# Mutations in a minibinder against Eggerthellaceae thioredoxin reductase

A phenylalanine on a loop is the lone aromatic residue at this site on thioredoxin reductase from Eggerthellaceae. The rest of the site mixes aliphatic side chains with polar and charged ones, largely on loops. The binder is a helical miniprotein of 75 residues. All structures and binding changes described here are computed predictions, not experimental observations.

Target sequence, possibly one domain of the enzyme: MVACDLIVAGGGPAGVSAAVYAASRGLDVILVEARAIGGVIGKVSLVTHYAAVPDGLSGQRFAQLMSDQLASAGVRVVVDPAVRFDLDGDEKLVACASGEEYRAPFVVLALGTTPRFLGVPGERTYRSMSAVADGPAFAGRTVYVIGGADGAVKEALHLSRIAAKVRLVCVEERLACIAQFRELVEEAGNIEVVPATRLAGIEGDGSSVRRLRFESVASGEVRTVEDEGCGVFVYAGGTPNTDLVSGQVELCGGRIAVNEGMETSLPGVYAAGDVRDKQVFQVATAVADGCIAGVRASAAFLARS

Starting binder sequence: SNKGAVKILHKHNIEMLNYGEIAELVALYNALKKSVKEGGKPDEDDIKKFTDKAKELYGDNYPEFVKEILEAAQK

Structure prediction before any mutation:
Amino acid sequence: MVACDLIVAGGGPAGVSAAVYAASRGLDVILVEARAIGGVIGKVSLVTHYAAVPDGLSGQRFAQLMSDQLASAGVRVVVDPAVRFDLDGDEKLVACASGEEYRAPFVVLALGTTPRFLGVPGERTYRSMSAVADGPAFAGRTVYVIGGADGAVKEALHLSRIAAKVRLVCVEERLACIAQFRELVEEAGNIEVVPATRLAGIEGDGSSVRRLRFESVASGEVRTVEDEGCGVFVYAGGTPNTDLVSGQVELCGGRIAVNEGMETSLPGVYAAGDVRDKQVFQVATAVADGCIAGVRASAAFLARS
Amino acid sequence: SNKGAVKILHKHNIEMLNYGEIAELVALYNALKKSVKEGGKPDEDDIKKFTDKAKELYGDNYPEFVKEILEAAQK
Repeated sequence: MVACDLIVAGGGPAGVSAAVYAASRGLDVILVEARAIGGVIGKVSLVTHYAAVPDGLSGQRFAQLMSDQLASAGVRVVVDPAVRFDLDGDEKLVACASGEEYRAPFVVLALGTTPRFLGVPGERTYRSMSAVADGPAFAGRTVYVIGGADGAVKEALHLSRIAAKVRLVCVEERLACIAQFRELVEEAGNIEVVPATRLAGIEGDGSSVRRLRFESVASGEVRTVEDEGCGVFVYAGGTPNTDLVSGQVELCGGRIAVNEGMETSLPGVYAAGDVRDKQVFQVATAVADGCIAGVRASAAFLARS
Repeated sequence: SNKGAVKILHKHNIEMLNYGEIAELVALYNALKKSVKEGGKPDEDDIKKFTDKAKELYGDNYPEFVKEILEAAQK
């Protein structure tokens, strides 16, 4: 069992921000991340519209910058999935998949989201999870990108430089992305927008796709597309990672309820980023949440001594 | 320590699993590992619980990393 002053659960932008700000105030901080520093933003093709970061910086480079900041701040980084939280009481416990246990008087929950699954047949078997990592396998092939918002369109644009053709499938009557991205889709030349259409299923031989089923939003008519060896990518938002804490902290709309100080319903427990209830889900708001949580937890810790 | 399951999870892309799903697979791995350590062989009921969960998540053709975790737990 390892003790510290603050545990930050999650290594996305909110968690990194919280950890760096708390460490700058002298706290002994452990950051626990299940996968990799950067979270979802570390997997995007490009970071756009973030102040002081020029457009064109990759998510991977952005994640590396955050990892460097953690190291500079002296934050202890543990890459080990949290599997249990015991948050009720003066001492908080985080148990990890390795069997290691961490304890602190304060916790910041920056658990982020897991990619939402549509729940259609074949999705968990055949869906590729990352345009950046998995896209090269589909060089010269057709790829299907499911989603019509900024995130989906951004990754479709990335895939258009690898695949022979991109079919960008969305349930909306037209793309819901910002005008800048819509213009780039038109300029790409090999992106076909398939509006008012829902993915209904994926069939294959257990490793490669053979055919896709699509449903018309208006009519409910299902059609089959034969496209052997194609790629399927889904960008339908994220599900907040609340499963391990939902019985311990109050939720609002499936996300962790907080006040302006990022405090949850449990004393000494804060939440920041996409896991908490808020109106705007952006890197900038996650970093701001993390800053508030880190500063507030530090103030509470120092007031106890 | 269940470092074997953690190594397999990190070796493979765990992005499709939420925290609850990871916690459940780890718990099933630990139960099976304990039965091997205490009984000298895997408990068949624990194997079934693991494979039932894997089929629930992925169907009959679950991904290689899940199979690898199951195999590691039985050693």

Each step mutates the parent sequence, meaning the best design up to that point, and is compared with it.

## Step 1: H10D

H10D comes out far ahead in the prediction and is carried forward in the parent sequence. His10, in the binder's first helix, rests against target Val79, whereas Asp10 has no lasting contact. The gains appear elsewhere: binder Asp60 and Asn61 form hydrogen bonds with target Thr125. Removing the imidazole may let the binder settle differently, although the contacts do not show how.

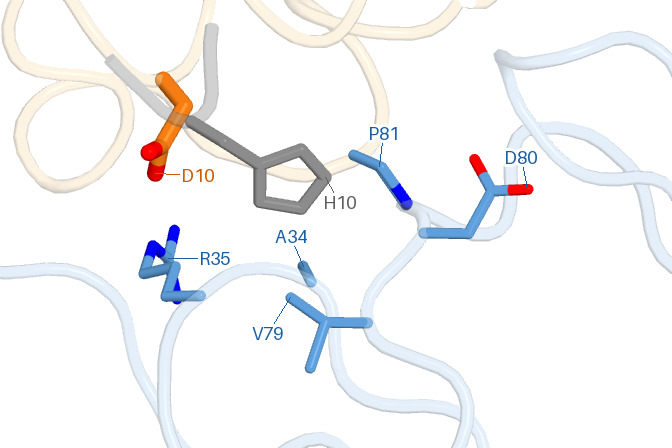
H10D near target Arg35, Val79, Asp80 and Pro81, with the old side chain in gray, the new one in orange and target residues in blue. Here and below, any dashes link polar atoms that lie close in one sampled model; the text counts only contacts that most of the models share.

## Step 2: E15R and Y19H

Together, E15R and Y19H are predicted to destabilize the complex severely, and the parent stays. Binder Tyr19, on the loop before the second helix, lies against target Ala34, Ala82, Leu111, Asn241 and Leu244, while Glu15 only brushes Arg35, Lys43 and their neighbors. The mutant has no reliable placement. Histidine may fill the largely nonpolar pocket poorly, and arginine brings positive charge toward basic residues, but the two effects cannot be separated.

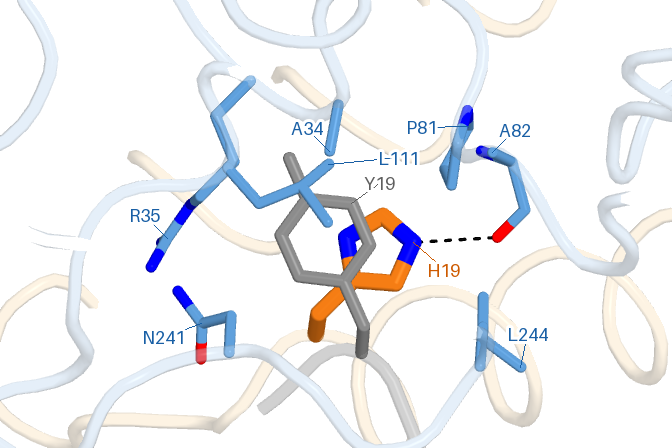
Y19H among target Ala34, Ala82, Leu111, Asn241 and Leu244.

## Step 3: N13H and I22L

The combination of N13H and I22L falls far behind in the prediction and is dropped. Binder loop residue Asn13 grazes target Met129; histidine packs against it and hydrogen-bonds to Asp134. In the second helix, Leu22 keeps the contact of Ile22 with target Pro81 and adds Ala34 and Arg35. Meanwhile, binder Asn2 leaves target Ala97 and Ser98 for Val79 and Asp80. The local gains may thus come at the cost of a better N-terminal attachment.

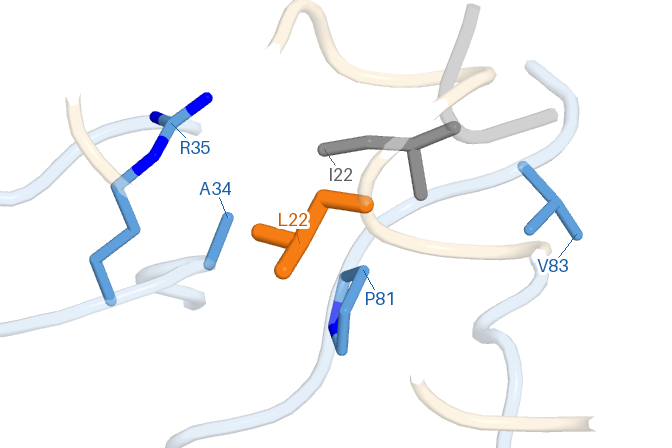
I22L beside target Ala34, Arg35, Pro81 and Val83.

## Step 4: N18L and G20V

N18L with G20V is expected to hurt binding badly, so neither is kept. Binder loop residue Asn18 lies against target Thr114, and Gly20, in the second helix, sits just within reach of Asp243 and Leu244. With both replaced, the binder's position becomes uncertain. Valine may crowd a close approach, or leucine may suit the polar surroundings poorly.

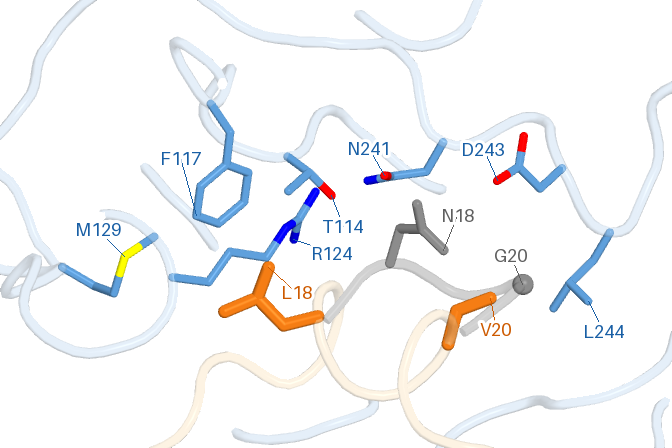
N18L and G20V near target Thr114, Asn241, Asp243 and Leu244.

## Step 5: M16W

M16W is predicted to destabilize the complex strongly, leaving the parent unchanged. Met16, in the binder loop following the first helix, nestles against target Phe117, Arg124 and Met129. The tryptophan variant yields no dependable binding geometry. A flexible methionine can probably adapt to this surface in a way that a broad, rigid ring cannot.

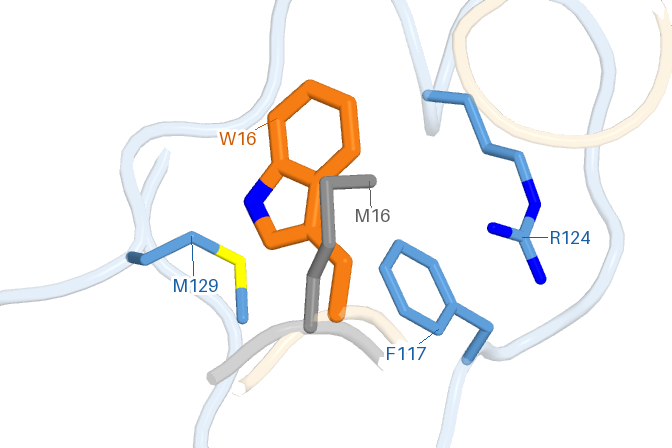
M16W beside target Phe117, Arg124 and Met129.

## Step 6: K3H

K3H comes out about level in the prediction and is not adopted. Lys3, in the binder's first helix, skims target Ser98, and histidine makes fuller contact with it. Binder Glu15 also comes to rest on target Lys43. These additions bring no clear predicted benefit, suggesting that position 3 is peripheral.

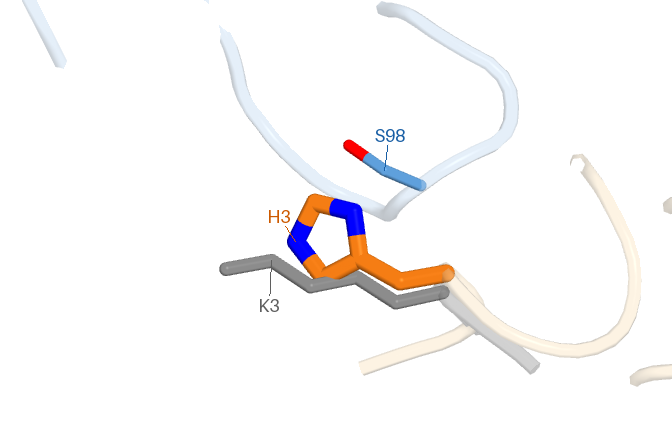
K3H next to target Ser98.

## Step 7: N2L

N2L is expected to hurt binding greatly and is set aside. At the binder's N-terminus, Asn2 hydrogen-bonds to the backbone of target Ala97 and lies against Ser98, with which it also pairs backbone to backbone. Leucine is similar in size but lacks the amide, and it holds no stable contact. New packing of binder Val6 on target Pro81 and binder Glu15 on target Arg35 apparently cannot replace this polar anchor.

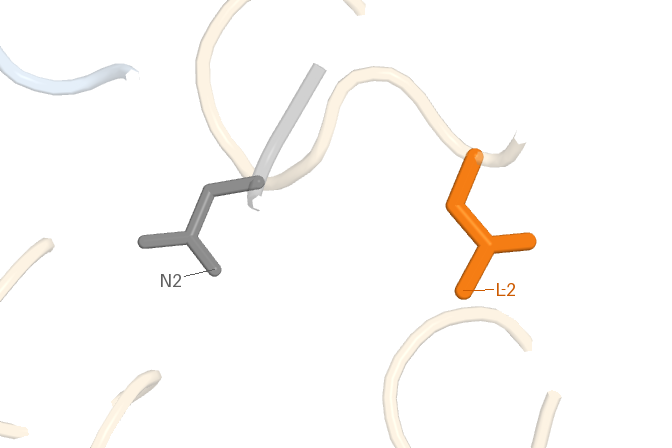
N2L, with the old binder laid onto the new pose and no target residue close enough to be drawn.

## Step 8: G20A

G20A lands far behind the parent in the prediction, and glycine stays. Where binder Gly20 lightly touches target Asp243 and Leu244, alanine presses against Leu244. Binder Leu17 loses its backbone hydrogen bond to target Arg35, and binder Val26 loses contact with target Val83. Even a methyl group seems to wedge the surfaces apart, which would also fit the valine result in step 4.

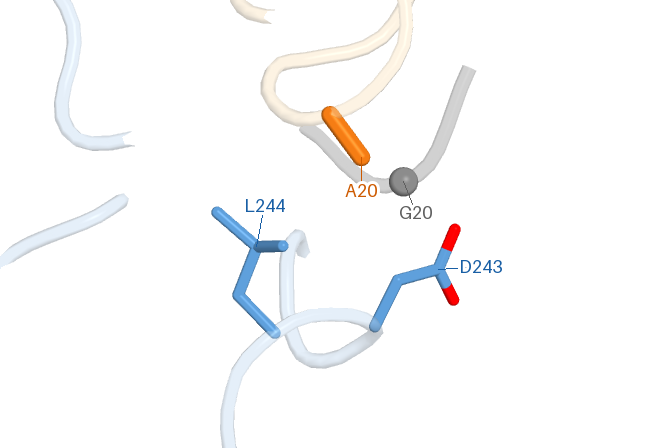
G20A facing target Asp243 and Leu244.

## Step 9: M16H and G59S

Pairing M16H with G59S is predicted to destabilize the complex markedly, and the parent is retained. Binder Met16 contacts target Phe117, Arg124 and Met129, while Gly59, in the loop after the third helix, just reaches Arg124 and Thr125. The mutant cannot be placed with confidence. The result is consistent with rings fitting poorly at position 16, though losing glycine's backbone freedom could also contribute.

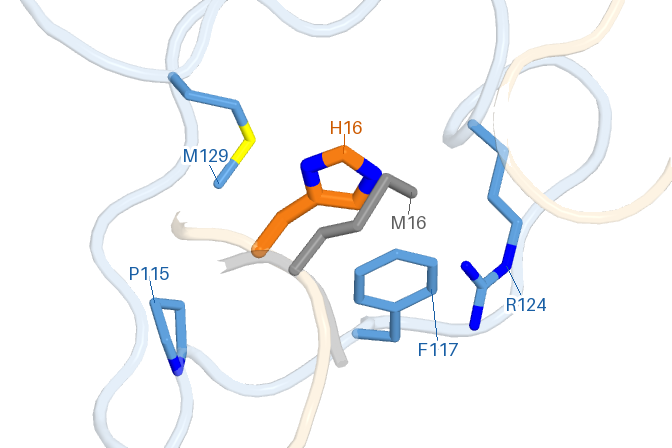
M16H near target Pro115, Phe117, Arg124 and Met129.

## Step 10: N2M

With N2M, the design comes out behind in the prediction and is not carried forward. Methionine stays against target Ala97 and Ser98 but makes none of the hydrogen bonds of Asn2, and binder Tyr19 loses contact with target Ala34. The retained packing may explain why the predicted penalty is smaller than with leucine.

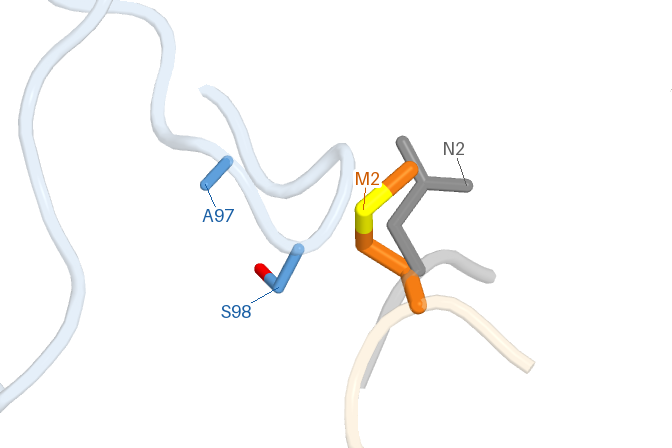
N2M against target Ala97 and Ser98.

## Step 11: I22V and D60S

I22V and D60S together are expected to hurt binding severely, so both are discarded. Binder Ile22 rests on target Pro81, and loop residue Asp60 lies against target Thr125, hydrogen-bonding through its own backbone. No convincing arrangement emerges for the mutant. Both mutations shorten a side chain and could loosen separate parts of the interface, but neither is tested alone.

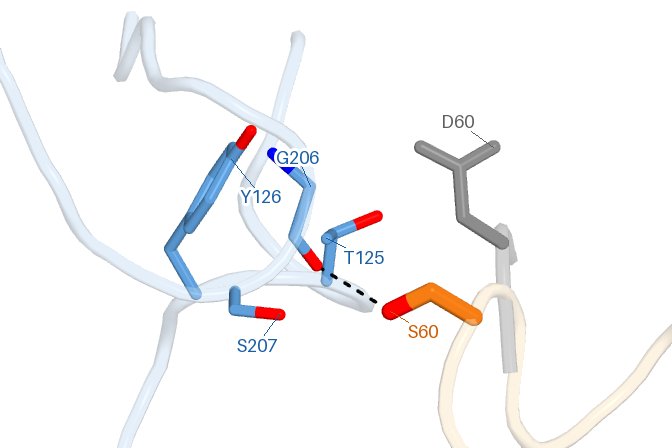
D60S near target Thr125, Tyr126, Gly206 and Ser207.

## Step 12: Y58S

The prediction puts Y58S far behind, and the parent stands. Tyr58, in the binder's third helix, has only glancing contact with target Arg124 and Thr125, and serine still grazes Arg124. However, binder Asp60 and Asn61 lose their hydrogen bonds to Thr125, while binder Ile14 and Glu15 gain contacts with target Arg35. The tyrosine ring may support the adjoining binder loop despite touching the target so little.

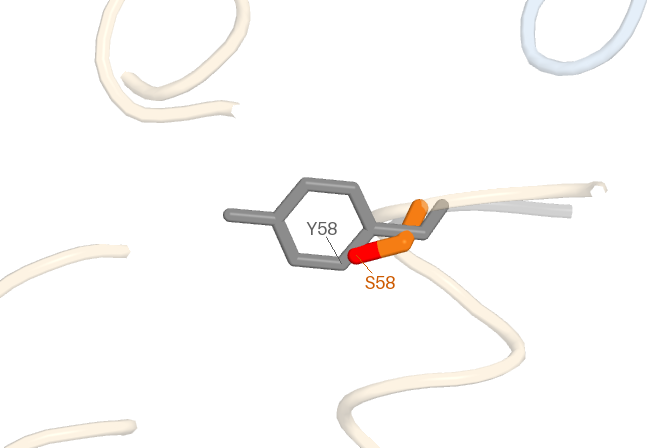
Y58S, with no target residue close enough to be drawn.

## Step 13: N2S and L57F

N2S combined with L57F is predicted to destabilize the complex and is not kept. Binder Ser2 loses the asparagine's hydrogen bond to target Ala97, bonding instead with Val79, Asp80 and the Ser98 backbone. In the third helix, Phe57 loses the backbone hydrogen bond that Leu57 makes to target Arg124. The binder shifts: its Val6 moves from target Ala97 and Ser98 to Arg35 and Val79, and its Met16 leaves target Phe117. Either mutation could drive this rearrangement.

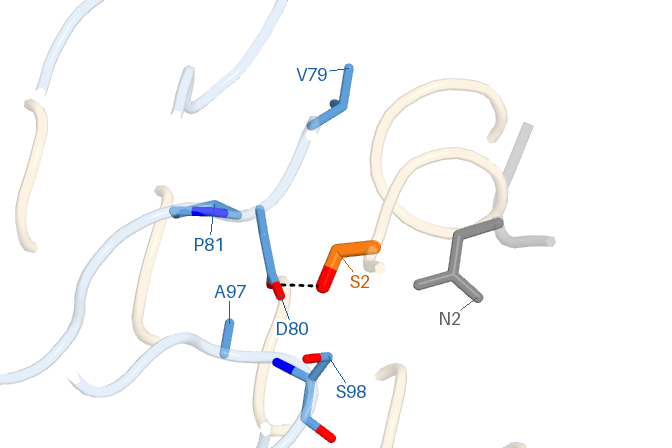
N2S near target Val79, Asp80, Ala97 and Ser98, with the old binder laid onto the new pose.

## Step 14: N18T and G39K

N18T with G39K comes out ahead in the prediction, and both enter the parent sequence. Binder Thr18 lies against target Thr114, as asparagine does. Binder Leu17 gains a backbone hydrogen bond to Thr114, and binder Glu15 packs on target Lys43. Position 39, in the second helix, has no persistent target contact as glycine or lysine. The branched threonine may organize the loop and lysine may favor the helix, but credit belongs to the pair.

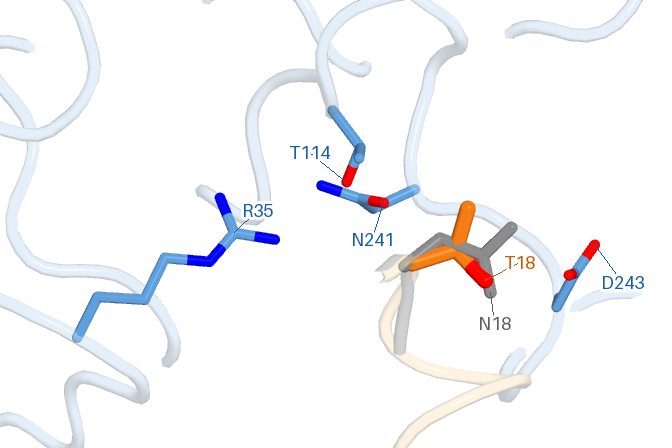
N18T among target Arg35, Thr114, Asn241 and Asp243.

## Step 15: E15Y and L57T

E15Y together with L57T is expected to hurt binding, and the parent is unchanged. Binder Tyr15 keeps the glutamate's contact with target Lys43, adds Arg35 and Met129, and hydrogen-bonds to the Met129 backbone. Thr57 preserves the backbone bond to target Arg124, and binder Met16 gains target Pro115. These contacts do not explain the setback. Lost negative charge near Lys43, or threonine's lower helix propensity, could contribute.

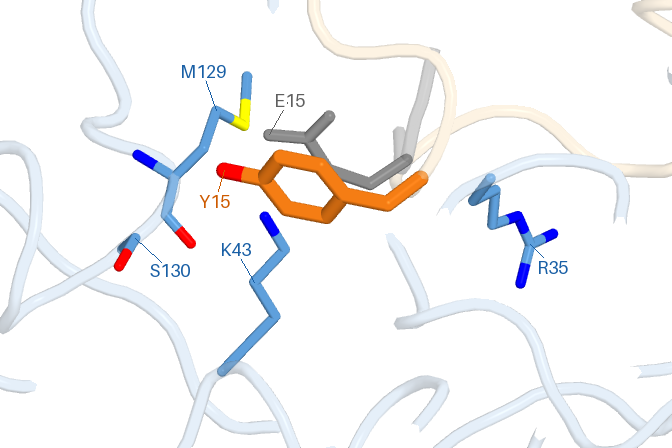
E15Y beside target Arg35, Lys43, Met129 and Ser130.

## Step 16: N2H and L17H

N2H and L17H jointly come out far behind in the prediction and are rejected. In the parent, binder Asn2 hydrogen-bonds to target Ala97 and Ser98, and the Leu17 backbone bonds to target Arg35 and Thr114. The mutant's placement is unresolved. Histidine may not reproduce the amide's geometry at position 2, or may disturb the loop at position 17.

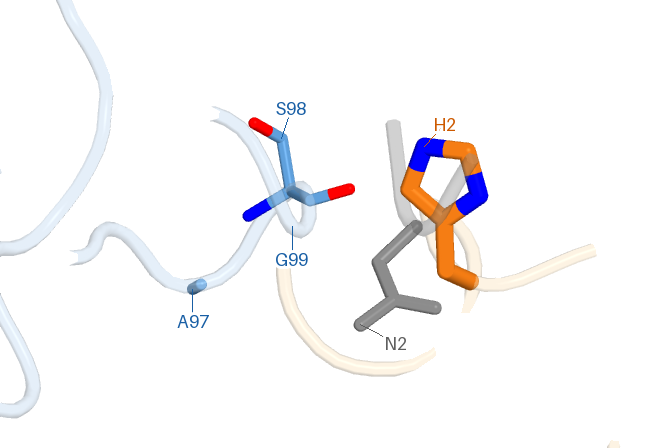
N2H near target Ala97, Ser98 and Gly99.

## Final design

The best design is that of step 14, carrying H10D, N18T and G39K. It comes out far ahead of the starting binder in the prediction, with a confidently modelled interface.

Final binder sequence: SNKGAVKILDKHNIEMLTYGEIAELVALYNALKKSVKEKGKPDEDDIKKFTDKAKELYGDNYPEFVKEILEAAQK

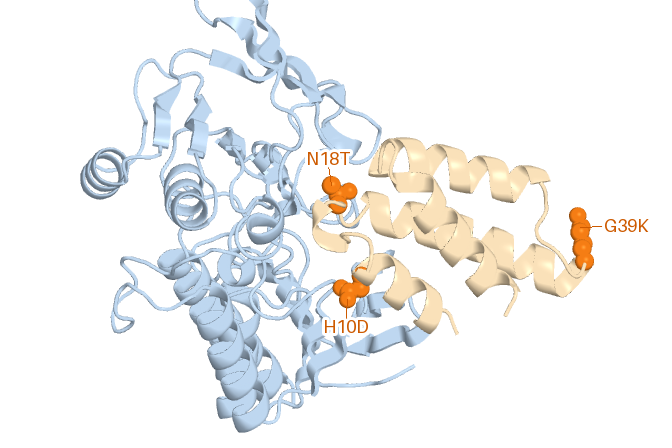
The final complex, with the target in pale blue, the binder in pale orange and side chains that differ from the start as orange spheres.

## What the target wants from a binder

The predictions favor a closely fitting central loop flanked by polar anchors. In that loop, flexible Met16 meets target Phe117 and Met129, the Leu17 backbone bonds to Arg35 and Thr114, and aromatic Tyr19 contacts Ala34, Leu111, Asn241 and Leu244. Small, polar Thr18 is favored in combination with Lys39, and glycine suits position 20. Binder Ile22, Ala23 and Val26 supply aliphatic packing along target Pro81, Val83 and Ala97.

At one flank, the predictions favor the amide of binder Asn2 beside target Ala97 and Ser98, with aspartate over histidine at position 10. At the other, they favor hydrogen bonds from binder Leu57, Asp60 and Asn61 to target Arg124 and Thr125, apparently supported by Tyr58.

They argue against nonpolar residues at position 2, rings at 16, added bulk at 20 and trimming the ring at 58. Extra contacts alone are a poor guide, since several variants gain them yet fall behind in the prediction, often while losing established hydrogen bonds.